# Minibinder design against a bacterial rubredoxin

Target, a bacterial rubredoxin: MDRYQCRCQYVYDPVKGDATQGIAPMTPFADLPDSWVCPLCGLSKNFFVKEVGKPTSEQGHPTIKVTVKCFTTLRKAETCDMGEGTEHQLFEGATIHDLVEKLDIPMEAVMIVFVNNTEVDFQTVLKNGDRVALSPKTGGM

Starting minibinder: QRRFSRRERRRLKFWLELLLMAIDQAQEAPDEKSARKAFERIYKIILRNIKNPRIKRFVKRQFDLILRFLKKGKKEKLDRYKKRLLKFVRQ

Folding the sequences together gives this model.
């Protein structure tokens, strides 16, 4: 999907959509309603141009792959094991929060997150090839 | 074996699986100094949170053994220990 830029320099990114106007992620510019306007300056779609020089996805939206390991009470068969880990595909820009949600693990059940051996928070943006380890809360043990 | 009750063995498996996490972080680290640092951080967090003193002493001995393997570069012994530990916690 292609990015489109307003005269005011705002860039519509179809991967992100536009929550301010109820546009879901993964919405192509062409699919935006005619009533949609630039959230920054209010200009209509007619004032947007395709962003030149940006790569066009051949197979859809840019994605990353991460390897995730879940320990103890967080383990899930086939989706997040502690052994060799499980590969997960996410959209570029995804955070730990997005990953944990995709794994159907309650945020409150996770105590420590490691990315590439470094403790991080849920807002950390993931990169292609990242190794993630999720450790549970230990209360009651 | 018979020294730990069924409830204690369940709790032991929980903590020993976190030892597996510590070993993973050490083995995946880019160098020996980073490996020991990652292992020691997890070691401190886990030992601070174990309340049962018998379990704490047992778990501490396991962590101390692995730390010795890391300091002396005994990669084969670490791998063998990790495999046995994995079988134990998956029971």
């Amino acid at each position: 999907m292609d990015r489109y830029q307003c005269r005011c320099q705002y860039v519509y990114d179809p991967v992100k959509g536009d929550a301010t106007q109820g546009i879901a992620p993964m919405t192509p510019f062409a699919d935006l309603p005619d009533s949609w306007v630039c959230p920054l300056c209010g200009l209509s779609k007619n004032f947007f141009v395709k962003e030149v020089g940006k790569p066009t996805s051949e197979q859809g939206h840019p994605t990353i792959k991460v390897t995730v390991k879940c320990f103890t009470t967080l383990r899930k068969a086939e989706t997040c094991d502690m052994g060799e880990g499980t590969e997960h595909q996410l959209f570029e820009g995804a955070t730990i929060h997005d990953l944990v949600e995709k794994l159907d693990i309650p945020m409150e059940a996770v105590m420590i997150v490691f990315v590439n051996n470094t403790e991080v928070d849920f807002q950390t943006v993931l990169k292609n090839g990242d190794r993630v380890a999720l450790s549970p809360k230990t209360g009651g043990m | 074996q018979r020294r730990f009750s069924r409830r204690e063995r369940r709790r032991l498996k929980f903590w020993l699986e976190l030892l597996l996490m510590a070993i993973d972080q050490a083995q995946e680290a880019p160098d020996e100094k980073s490996a020991r640092k990652a292992f020691e951080r997890i070691y401190k967090i886990i030992l601070r949170n174990i309340k049962n003193p018998r379990i704490k002493r047992f778990v501490k001995r396991q962590f101390d053994l692995i730390l010795r393997f890391l300091k002396k570069g005994k990669k084969e012994k670490l791998d063998r220990y990790k495999k046995r530990l994995l079988k134990f916690v998956r029971q």

All structures and outcomes here come from computation rather than measurement.

## Trial 1: A29I

With A29I introduced, the binder's predicted affinity for the target falls sharply. Ala29, in a binder loop, only grazes the target's Asn117. Isoleucine presses against that residue, while the binder's Gln25 gains a hydrogen bond to its backbone but leaves target Phe114. A branched hydrocarbon may be too bulky beside this polar loop.

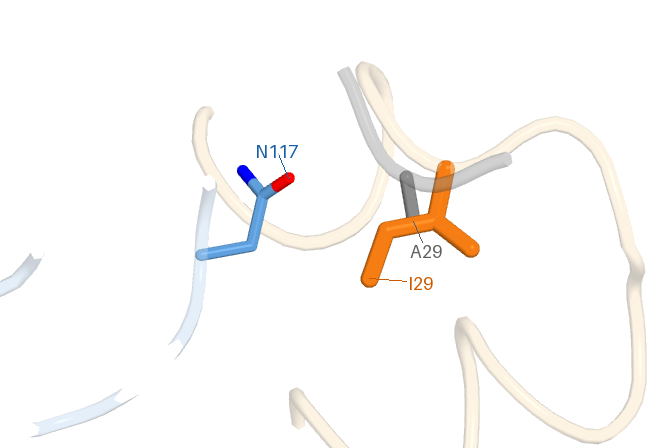
A29I beside target Asn117, with the old side chain in gray, the new one in orange and the target's residues in blue. Only one of the repeated predictions is pictured each time, with dashes for its possible hydrogen bonds; some don't hold up in repeat predictions, and the text doesn't count them.

## Trial 2: N49E

With N49E applied, binding is predicted to be enhanced. Asn49, on the binder's second helix, hardly reaches target Thr138 and Met141. The longer glutamate lies against Thr138 and hydrogen-bonds to it, and the binder's Ile45 picks up target Met111. The extra reach probably turns a near miss into a useful polar contact. This variant becomes the current lead.

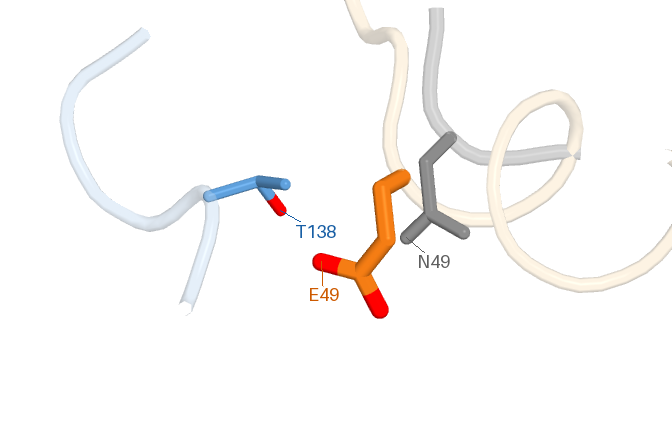
N49E with target Thr138.

## Trial 3: L18V

The L18V variant's modelled engagement with the target fades markedly. Leu18, on the binder's first helix, rests on target Thr72, whereas valine merely brushes Thr72 and Ser135. The binder's Met21 and Arg41 both gain contact with target Phe114, but that apparently cannot make up for the smaller side chain.

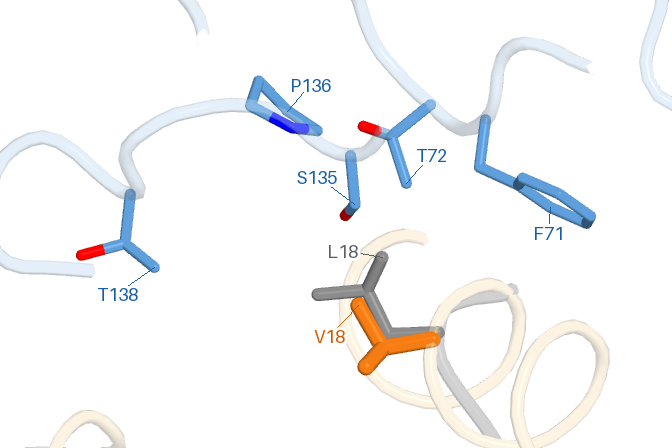
L18V among target Phe71, Thr72, Ser135, Pro136 and Thr138.

## Trial 4: W15F

With W15F introduced, predicted affinity drops steeply. In the current lead, the first helix's Trp15 lies against target Thr138, and phenylalanine touches both Thr138 and Met141. These contacts do not explain the loss, though the broader surface of the indole may matter.

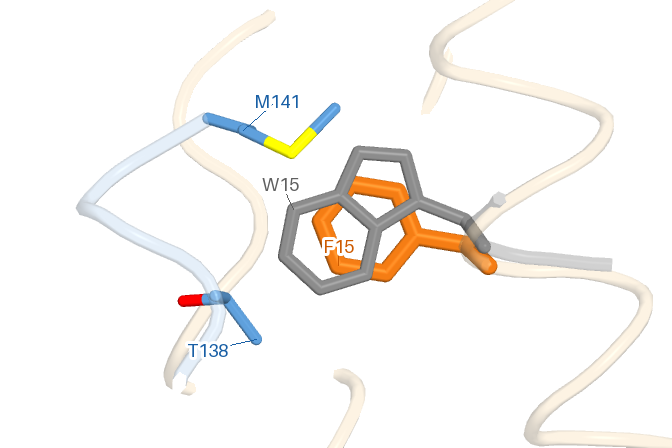
W15F beside target Thr138 and Met141.

## Trial 5: L18I

With L18I applied, binding is expected to be roughly maintained. Like valine, isoleucine only skims target Thr72 and Ser135, and the binder's Arg90 also loses target Met82. The contacts at position 18 thus fail to distinguish the two replacements, but isoleucine preserves leucine's volume, which may be what counts. The current lead keeps Leu18.

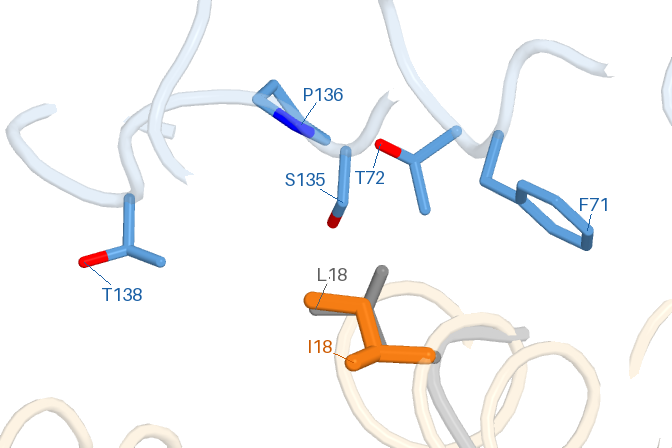
L18I with target Phe71, Thr72, Ser135, Pro136 and Thr138.

## Trial 6: I45Y

The I45Y variant's predicted engagement remains about steady. Ile45, on the binder's second helix, sits against target Met111 and Ile112. Tyrosine keeps both, extends to Thr138 and hydrogen-bonds to the backbone of target Pro136 and Thr138. Burying a hydroxyl means stripping away its water, which might cancel the benefit of the new bonds. Ile45 stays.

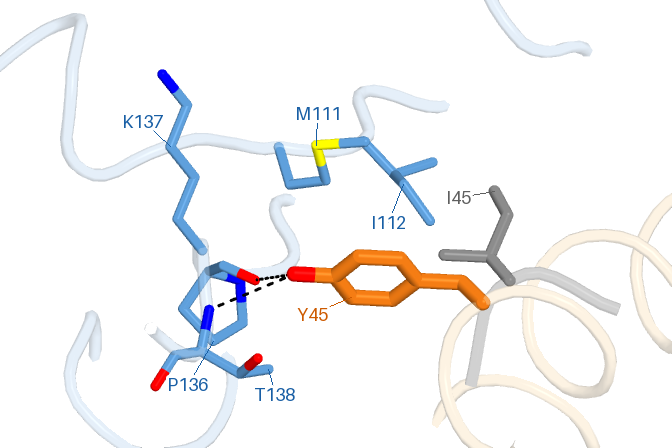
I45Y with target Met111, Ile112, Pro136, Lys137 and Thr138.

## Trial 7: E28K

With E28K introduced, computed affinity falls drastically. Glu28, on the binder's first helix, forms salt bridges with target Lys69 and Arg131. The lysine variant cannot be placed reliably on the target, so its contacts are unknown. Repulsion is the natural inference, since the replacement would bring a positive charge to an already basic patch.

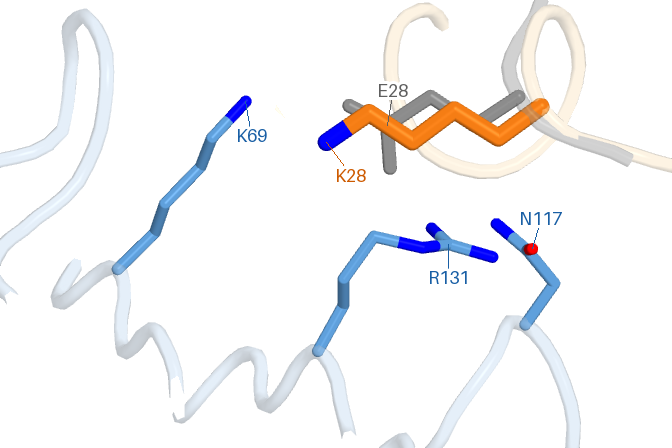
E28K, laid onto the earlier design's pose, with target Lys69, Asn117 and Arg131.

## Trial 8: Q25E

With Q25E applied, modelled binding improves. Gln25, on the binder's first helix, lies against target Phe114 and hydrogen-bonds to Asn117 through both its backbone and its side chain. Glutamate retains all this and adds a bond to the Asn117 backbone. Elsewhere, the binder's Ala38, Arg41 and Glu49 gain contact with target Asn117, Phe114 and Met111, respectively, so the benefit may reflect better overall seating as much as the new bond. Q25E joins N49E in the current lead.

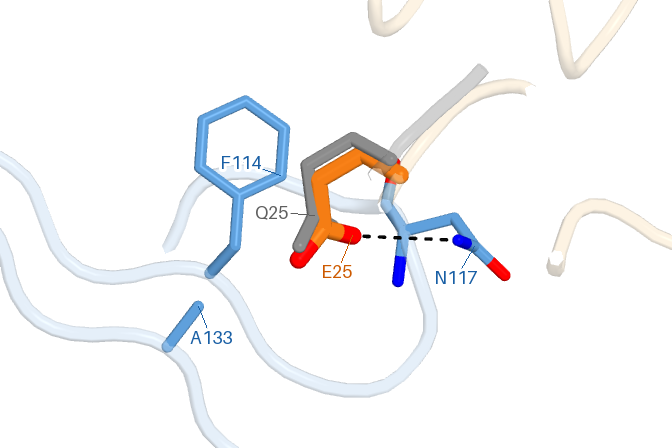
Q25E with target Phe114, Asn117 and Ala133.

## Trial 9: E17D

The E17D variant's engagement is predicted to weaken greatly. Glu17, on the binder's first helix, contacts target Phe71, Thr72 and Met82, hydrogen-bonds to the Thr72 backbone and forms a salt bridge with Arg75. With aspartate, no dependable arrangement of the complex emerges. The charge is unchanged, so the shorter side chain probably cannot reach the same partners.

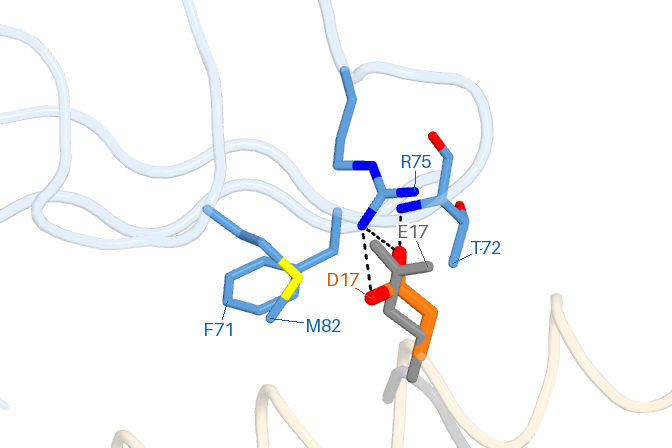
E17D among target Phe71, Thr72, Arg75 and Met82.

## Trial 10: L18A

With L18A introduced, expected affinity falls a long way. The binder's Leu18 touches target Thr72, but the alanine variant yields no trustworthy pose for comparison. Taken with valine and isoleucine, the result suggests that this position needs a hydrophobic side chain of about leucine's size.

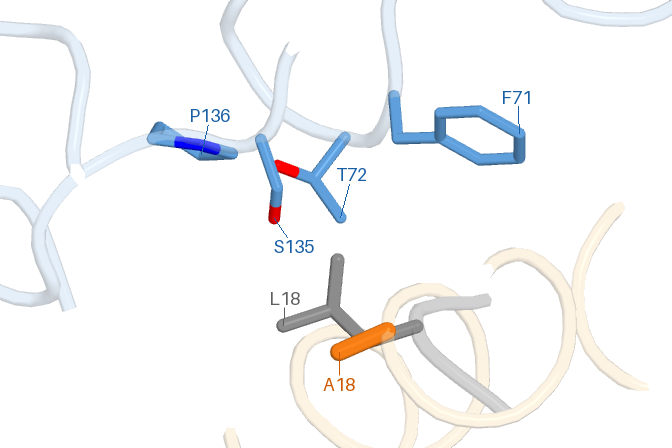
L18A with target Phe71, Thr72, Ser135 and Pro136.

## Trial 11: E25L

With E25L applied, predicted binding is essentially maintained. Leucine lies against target Phe114 and Asn117 but gives up the hydrogen bonds that the binder's Glu25 makes to Asn117. Binder Met21, Ala29 and Ala38 lose contacts, while Leu18 gains target Pro136, Leu86 gains Met82, and Arg90 forms a salt bridge with Asp81. Nonpolar contact and these shifts seem able to stand in for the hydrogen bonds. The current lead keeps Glu25.

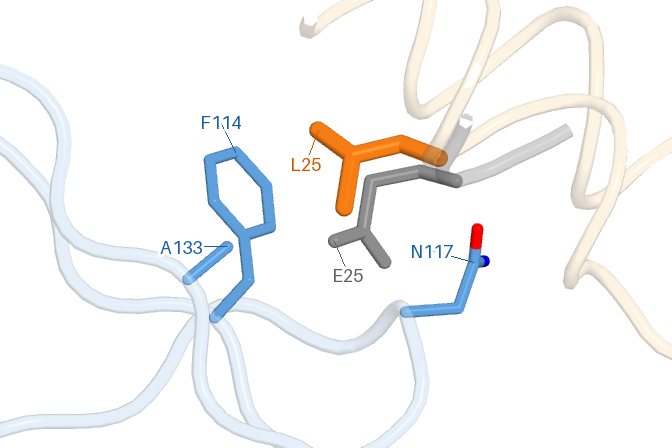
E25L with target Phe114, Asn117 and Ala133.

## Trial 12: R11W

The R11W variant's computed engagement declines. Arginine and tryptophan both meet target Met141 from this position on the first helix. However, the binder's Phe14 loses Met141, and its Ala29 and Ala38 lose target Asn117. The rigid ring may displace the binder where the flexible arginine can adapt.

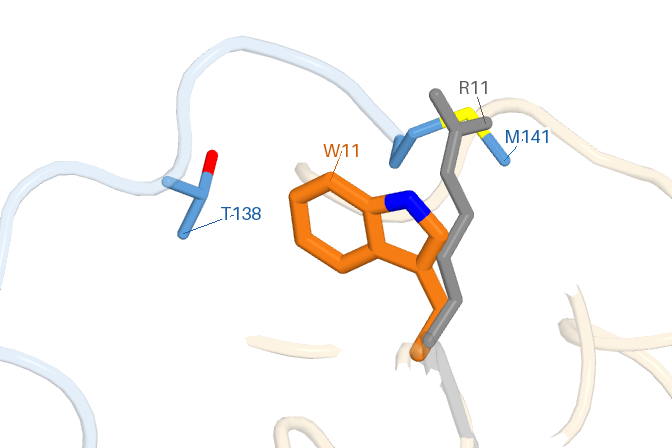
R11W near target Thr138 and Met141.

## Trial 13: E17S

With E17S introduced, predicted affinity plunges. Serine keeps only a contact with target Thr72, giving up Glu17's backbone hydrogen bond, its salt bridge to Arg75 and its contacts with Phe71 and Met82. Other contacts shift, and the binder's Lys82 comes close to the like-charged target Lys69. Together with aspartate, this argues that the site needs glutamate's length, probably along with its charge.

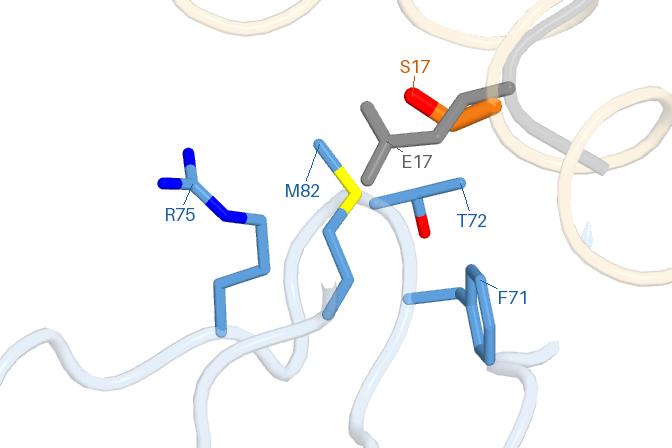
E17S with target Phe71, Thr72, Arg75 and Met82.

## Trial 14: K51R

With K51R applied, binding is expected to stay much the same. At this position in a binder loop, both residues lie along target Gly140 and Met141 and make a backbone-to-backbone hydrogen bond with Met141. That bond does not involve the side chain, which plausibly explains why either long, basic residue serves. Lys51 is retained.

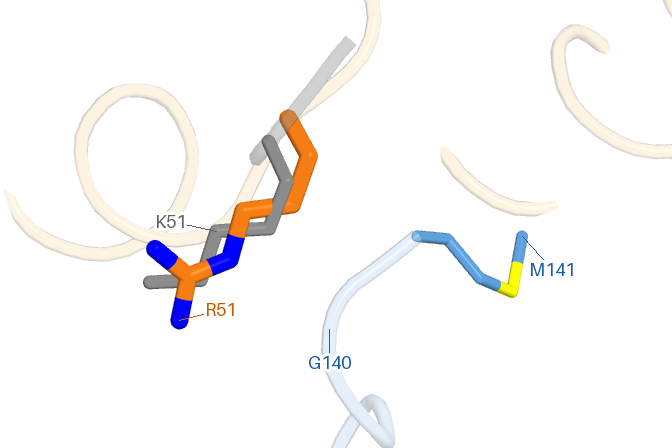
K51R beside target Gly140 and Met141.

## Trial 15: W15F

The W15F variant, now built on the lead containing Glu25, shows a steep decline in modelled engagement. Phenylalanine touches target Thr138 and Met141, just as Trp15 does here, but the binder's Ala29 and Ala38 lose target Asn117 and its Arg41 loses Phe114. The smaller ring may alter how the whole binder sits, and it fares poorly in both backgrounds.

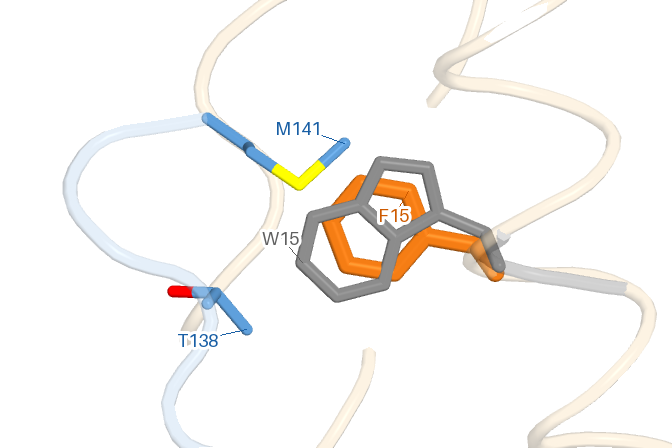
W15F with target Thr138 and Met141.

## Trial 16: W15H

With W15H introduced, computed affinity falls heavily. Histidine keeps target Met141 but not Thr138. The binder also loses Arg41's salt bridge to target Glu119, Ile45's contact with Met111 and Ala29's with Asn117. Histidine offers a ring NH and phenylalanine a hydrophobic face, yet neither substitutes for tryptophan, which points to a need for the full indole.

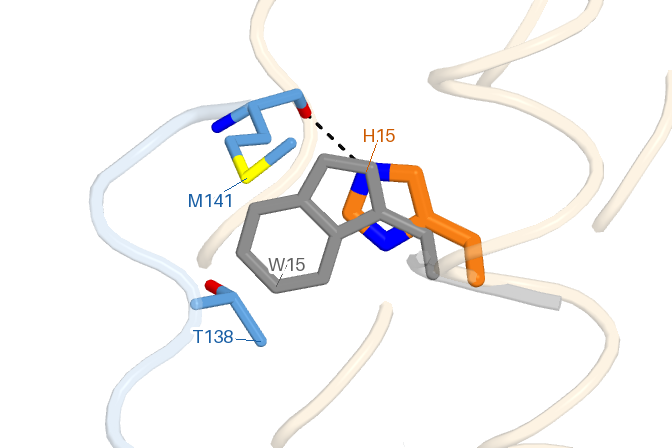
W15H beside target Thr138 and Met141.

## Trial 17: E28T

With E28T applied, predicted binding is strengthened. The binder trades Glu28's salt bridges with target Lys69 and Arg131 for threonine's hydrogen bonds to Asn117 and Arg131. Exposed salt bridges often contribute little, and a short, neutral side chain may fit better here without the repulsion inferred for lysine. E28T is carried into the current lead.

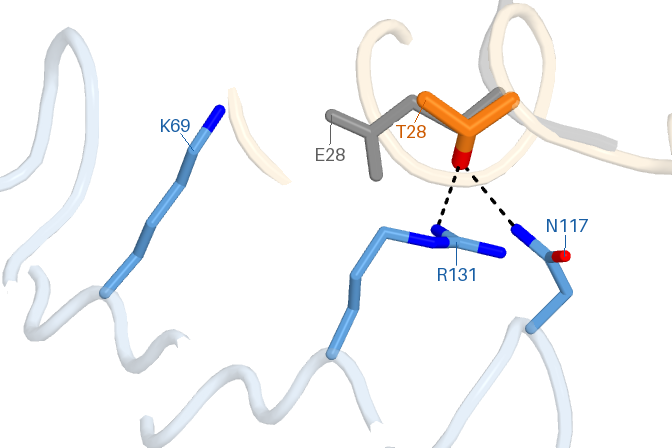
E28T with target Lys69, Asn117 and Arg131.

## Trial 18: E49P

The E49P variant's expected engagement weakens. Proline gives up Glu49's contacts with target Met111 and Thr138, including the hydrogen bond, and only grazes Met141. Like the original asparagine, it probably lacks the reach, and it may also distort the binder's second helix. Glu49 stays.

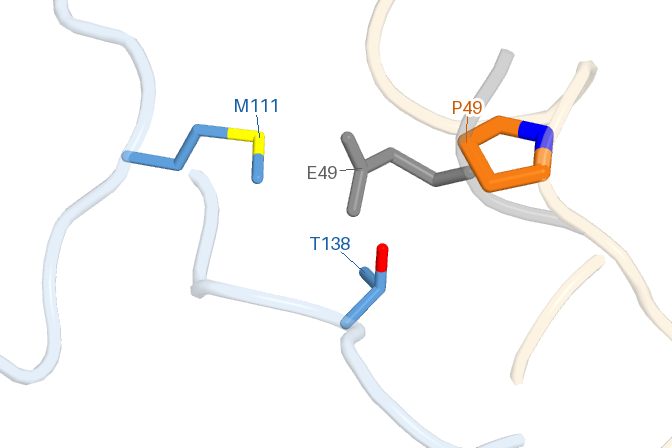
E49P with target Met111 and Thr138.

## The final design

The best design combines Q25E, E28T and N49E. It is predicted to bind far better than the starting minibinder, and its interface is modelled with confidence.

Final sequence: QRRFSRRERRRLKFWLELLLMAIDEAQTAPDEKSARKAFERIYKIILREIKNPRIKRFVKRQFDLILRFLKKGKKEKLDRYKKRLLKFVRQ

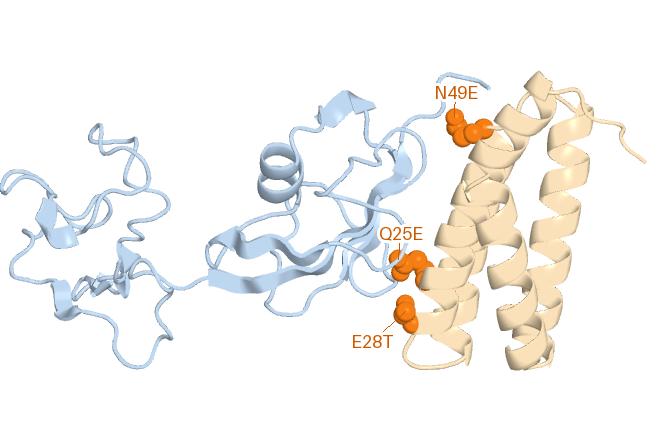
The whole final complex, with the target in pale blue, the binder in pale orange and the side chains that differ from the start as orange spheres.

## What this target wants from a binder

The predictions favor a first helix with side chains of closely matched size. Position 17 needs glutamate to reach the target's Thr72 backbone and Arg75. Position 15 needs tryptophan against target Thr138 and Met141, and position 18 needs leucine or isoleucine beside Thr72. The binder's Phe14, Met21 and Ile42 add hydrophobic contact, and its Asp24 and Arg41 pair with target Lys69 and Glu119, although these positions remain untested.

Around target Asn117, the modelled preference is for threonine at binder position 28 and glutamate at 25, where leucine does about as well. On the second helix, glutamate at 49 reaches target Thr138. There is more freedom at 45, which accepts isoleucine or tyrosine, and at 51, which accepts lysine or arginine.

The predictions disfavor smaller side chains at binder positions 15, 17 and 18, a positive charge at 28 facing target Lys69 and Arg131, added bulk at 11 or 29, and proline at 49.